# Side chain by side chain: a minibinder for a 4VR domain

The target is a 4-vinyl reductase (4VR) domain-containing protein from Halobacteria: MHGIVLNQLKDFVVETYDRETWTTLQQEAGLPGKLYVPVTEYPDEDVLALVETASELTEMPVPDLLEAFGEFLVPPLLETYGVHVDKDWTGLELIANVERYIHIALRAKQVSTYTPPELESGWRDNHTVSVVYRSDRQLCHLARGIITGVGDHFDEPFDIDEPVCMHDGDDHCELVVQHAESA

The starting binder has 90 residues and three helices: SNLTVKEKYKRVKELIKILIKIFFKLIKGEEEEKEEEELLNNFSKYLEELRRIIKELEEELKDSEEYIRMMEKFNKEQKILAPPYLLASL

The binder's third helix and tail meet a largely hydrophobic site that includes target I4, L73, Y81 and I102. Its first two helices lie against target I104, R107 and A108, while the second and third flank the target stretch from L35 to V39.

All structures and effects on binding here are computed, so treat them as plausible estimates rather than measurements. Each variant is made from the parent, the best design so far.

## 1. N75G

Binder N75, in helix 3, hydrogen-bonds to the backbone of target Y36 and rests against P38. With glycine here, predicted binding is essentially unchanged. G75 only grazes P38, which suggests the asparagine's contacts are dispensable in this parent.

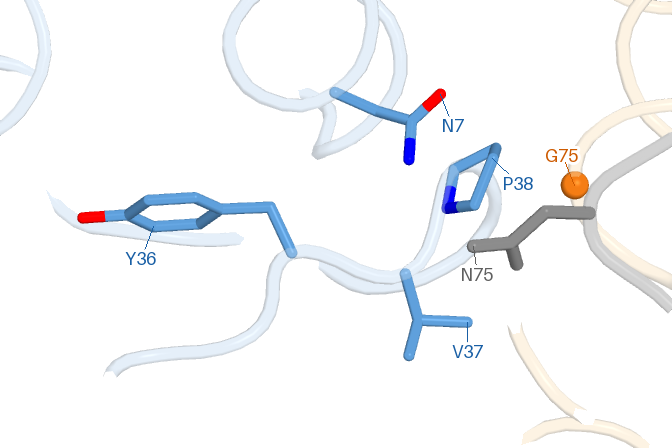
N75G near target N7, Y36 and P38, with the old side chain in gray, the new residue in orange and the target's residues in blue. Only one of the repeated predictions is pictured each time, with dashes for its possible hydrogen bonds; the text follows the consensus of the predictions, so the two can differ.

## 2. I80R/Y85R

In helix 3, binder I80 touches target T80, and binder Y85 touches target H2 and A105. Two arginines leave the modelled interaction about as strong as before. R80 still meets T80, while R85 keeps H2 and trades A105 for a hydrogen bond to target Q110. Arginine's long stem may replace some of the original packing.

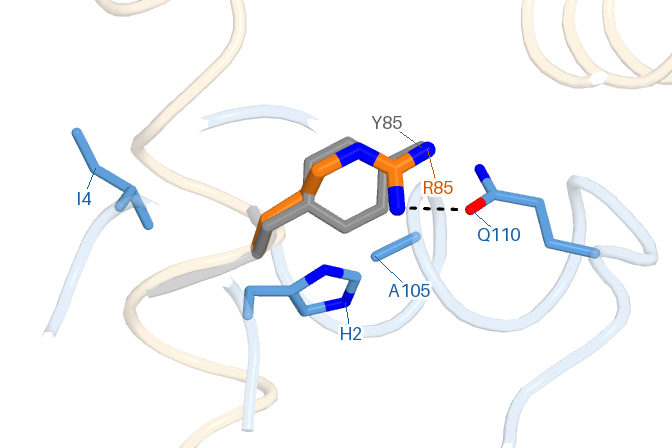
Y85R beside target H2, A105 and Q110.

## 3. Y85H

Here binder Y85 alone changes, putting a smaller ring by target H2 and A105. Predicted binding holds steady. Histidine retains only the H2 contact, so reaching A105 seems unnecessary.

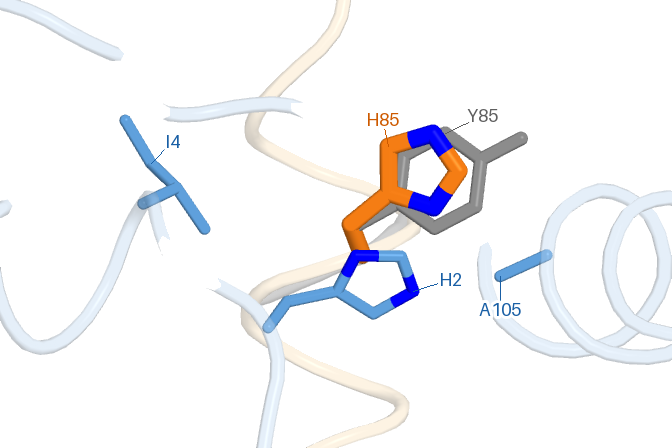
Y85H with target H2, I4 and A105.

## 4. L26P/M71L

Binder L26, in helix 1, leans on target I104, and binder M71, in helix 3, on target L35. The modelled interaction gets weaker with this pair. L71 still reaches L35, but P26 has no lasting contact with the target. Proline also tends to disrupt helices, making it the likelier cause, though neither change is tested alone.

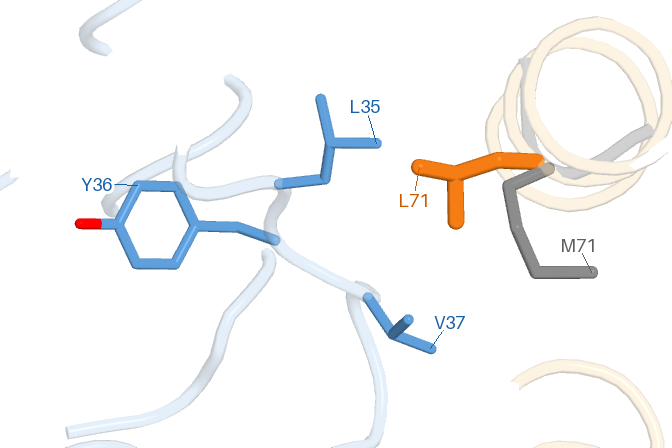
M71L next to target L35, Y36 and V37.

## 5. F23L

The ring of binder F23, in helix 1, sits against target Y81 and I104. Leucine improves predicted binding, and this variant becomes the parent.

L23 only brushes those residues, so its own contacts do not explain the gain. Elsewhere, binder R51 gains a salt bridge to target E41, and binder K79 reaches target I4. A smaller side chain may let the helices settle differently, although that salt bridge also appears in variants that bring no benefit.

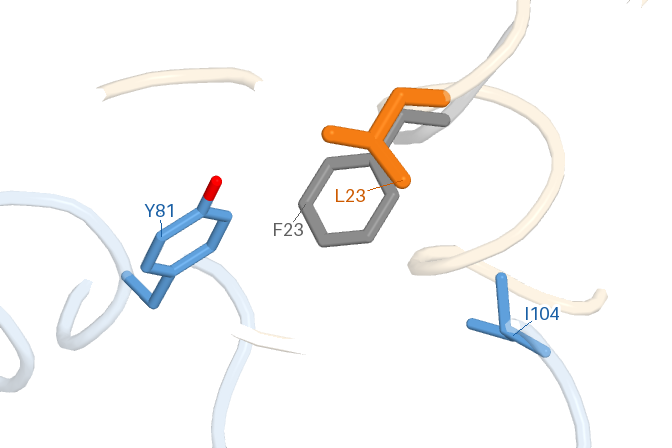
F23L alongside target Y81 and I104.

## 6. L40Y

In this parent, binder L40 in helix 2 touches only target R107. Tyrosine makes the modelled interaction stronger and is carried forward. Y40 spans target I104, R107 and A108, probably because a broad ring covers this helix surface better than leucine can.

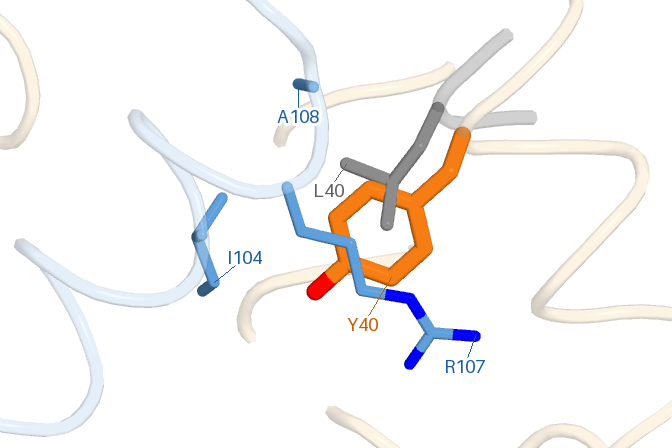
L40Y facing target I104, R107 and A108.

## 7. L87F

Near the end of helix 3, binder L87 contacts target V98 and Y101. Predicted binding is about the same with phenylalanine, so leucine stays. The ring adds target L77 and I102: there appears to be room for more bulk, but little reward for it.

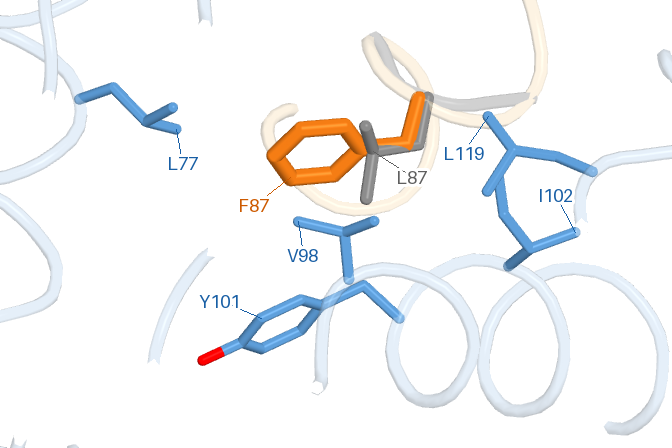
L87F among target L77, V98, Y101 and I102.

## 8. F43L

Binder F43, in helix 2, lies against target A108 and Q110. Swapping it for leucine makes no real difference to the modelled interaction, and the parent stands. L43 keeps A108 but lets go of Q110, suggesting that the ring's extra reach matters little.

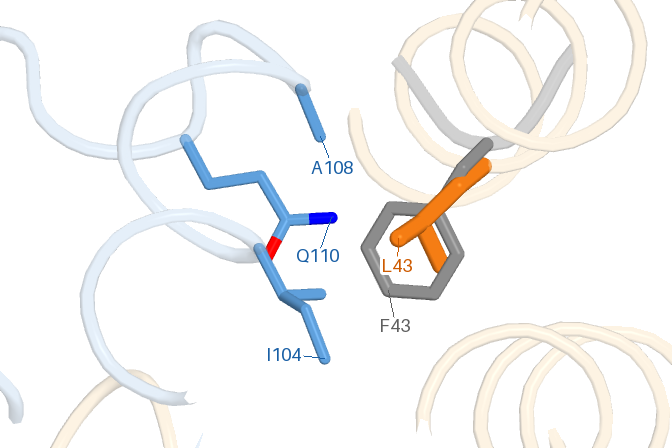
F43L near target I104, A108 and Q110.

## 9. L23A

Binder L23 makes only glancing contact with target Y81 and I104. Trimming it to alanine sharply reduces predicted binding. A23 just skims I104, and binder Y40 loses its own contact with that residue.

Leucine therefore beats both a larger and a smaller side chain. It may act as a spacer that positions its neighbors, a role its light contacts would not reveal.

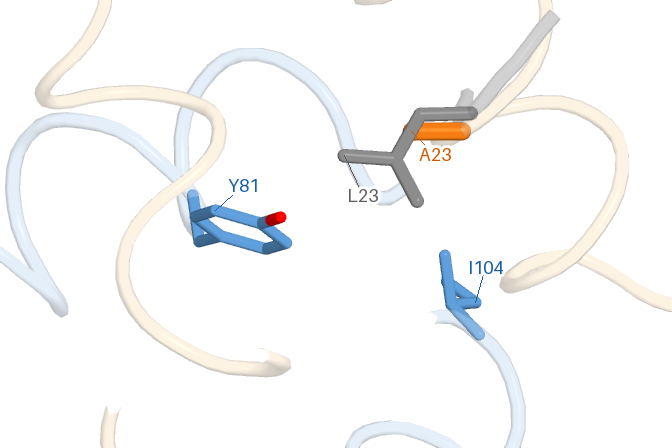
L23A with target Y81 and I104.

## 10. Q78H

From helix 3, binder Q78 presses on target P38 and V39 and hydrogen-bonds to the V39 backbone. With histidine, the modelled interaction gets weaker. H78 preserves the packing but not the hydrogen bond, perhaps because its rigid ring cannot place a polar group where glutamine does.

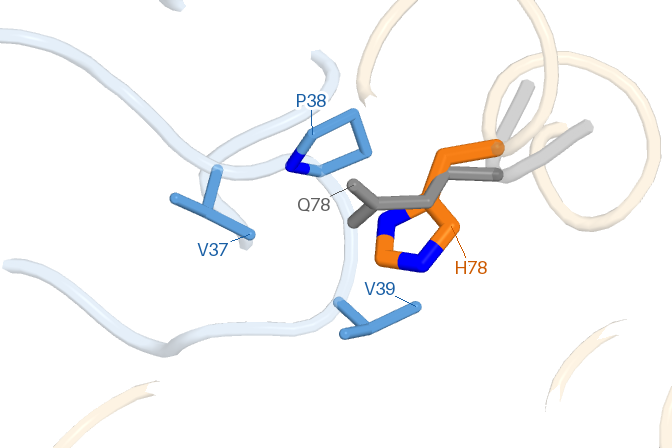
Q78H beside target V37, P38 and V39.

## 11. I68V

Binder I68, in helix 3, is only just within reach of target L35. Shortening it to valine leaves predicted binding effectively unchanged. V68 makes the same faint contact, as might be expected at the rim of an interface.

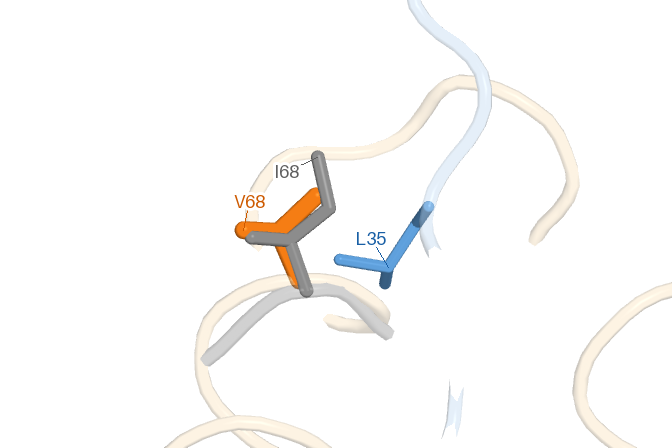
I68V near target L35.

## 12. Y40D/L86I

Binder Y40 covers target I104, R107 and A108, while binder L86, in helix 3, meets target L73. Together these changes reduce predicted binding.

D40 forms a salt bridge with R107 but gives up I104 and A108, and I86 adds target I4 and L77. The new charge pair may not repay the loss of the ring, though the effects of the two changes cannot be separated.

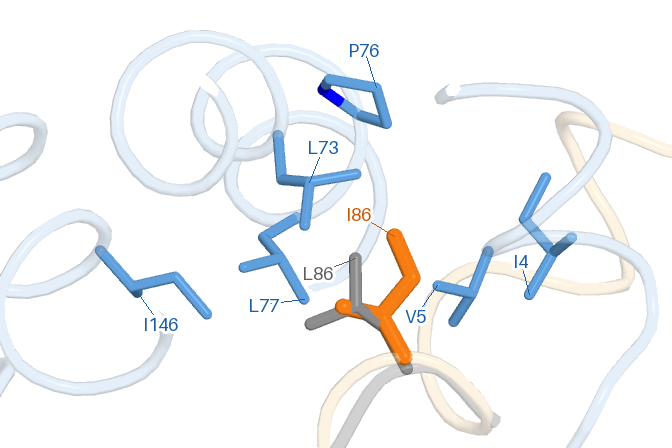
L86I among target I4, L73 and L77.

## 13. Y40M

This variant replaces only binder Y40, the ring over target I104, R107 and A108. The modelled interaction weakens. M40 still touches I104 and R107 but misses A108, and binder E36 loses its salt bridge to R107. Since leucine also trails tyrosine, hydrophobicity alone seems insufficient here, and a flat, rigid side chain may matter.

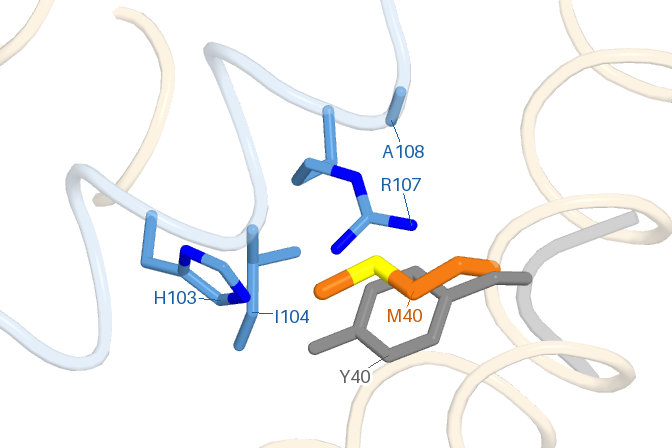
Y40M against target I104, R107 and A108.

## 14. R51V/L81I

Binder R51, in helix 2, forms a salt bridge with target E41 and hydrogen-bonds to target H2 and the backbones of V39 and Q110. Binder L81, in helix 3, lightly touches target V39 and Y81. Predicted binding is improved, and both changes enter the parent.

V51 nestles against target V39 and T40, I81 sits more firmly on V39, and binder L23 closes up on target Y81 and I104. Compact nonpolar groups may suit this target loop better than a flexible arginine whose polar bonds compete with water, but the credit belongs to the pair.

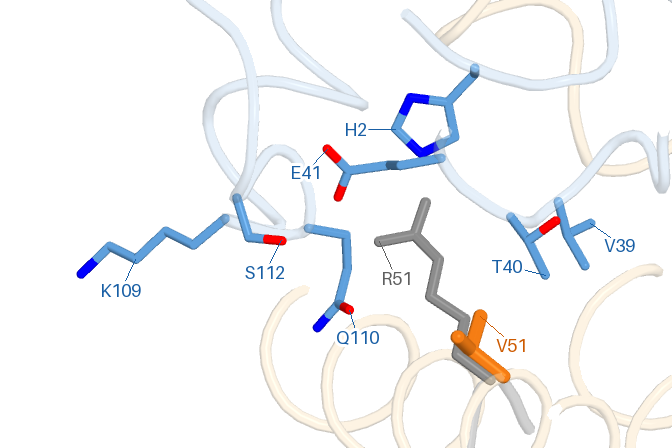
R51V beside target V39, T40 and E41.

## 15. Y85E

Binder Y85 now contacts target H2, A105, Q110 and V111. Glutamate makes the modelled interaction much weaker, so tyrosine stays. E85 hydrogen-bonds to H2 and touches target K109, but loses the other partners.

Histidine and arginine are tolerated in an earlier parent, so the trouble may be a partly buried negative charge more than the missing tyrosine.

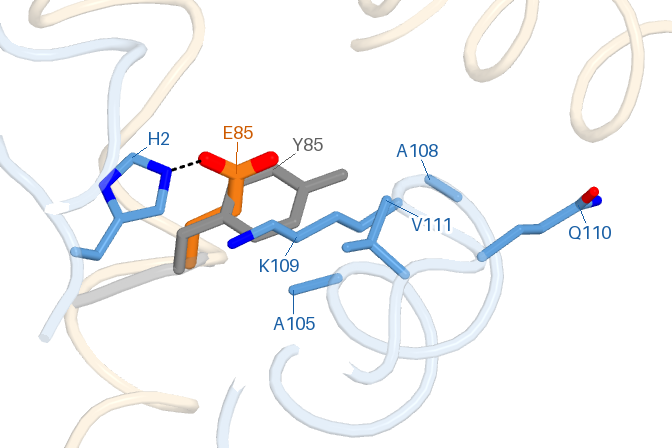
Y85E with target H2, A105, K109, Q110 and V111.

## The resulting design

The best design is variant 14, which carries F23L/L40Y/R51V/L81I. Its predicted binding is greatly improved over the start, and its interface is modelled with confidence.

Its sequence is: SNLTVKEKYKRVKELIKILIKILFKLIKGEEEEKEEEELYNNFSKYLEELVRIIKELEEELKDSEEYIRMMEKFNKEQKIIAPPYLLASL

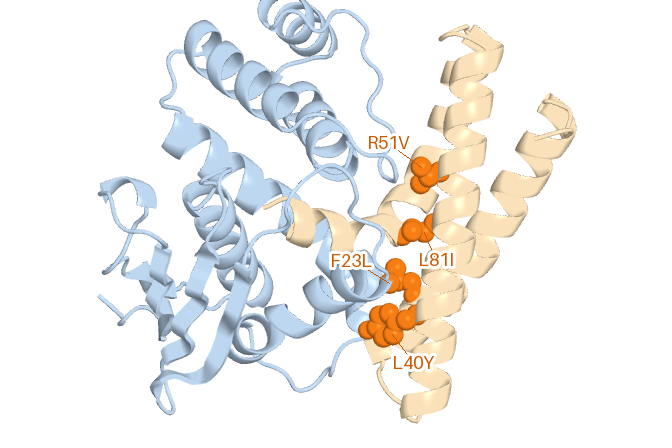
The final complex, with the target in pale blue, the binder in pale orange and the side chains that differ from the start as orange spheres.

## What this target wants from a binder

Around target Y81, I104 and R107, the predictions favor a medium-sized hydrophobic residue at binder position 23 and tyrosine at 40, with binder E36 and E37 pairing with R107. At the target's V39 loop, they favor glutamine at 78 for its hydrogen bond to the backbone, and the combination of valine at 51 and isoleucine at 81.

The binder's C-terminal end supplies L86 and L87 to the hydrophobic site, while the backbone of L90 hydrogen-bonds to target Y133, S135 and R137. Binder positions 43, 68, 75 and 87 tolerate the changes tried, with no predicted gain.

Above all, the predictions argue against alanine at binder position 23 and glutamate at 85. They also disfavor methionine at 40, histidine at 78, and the pairs L26P/M71L and Y40D/L86I.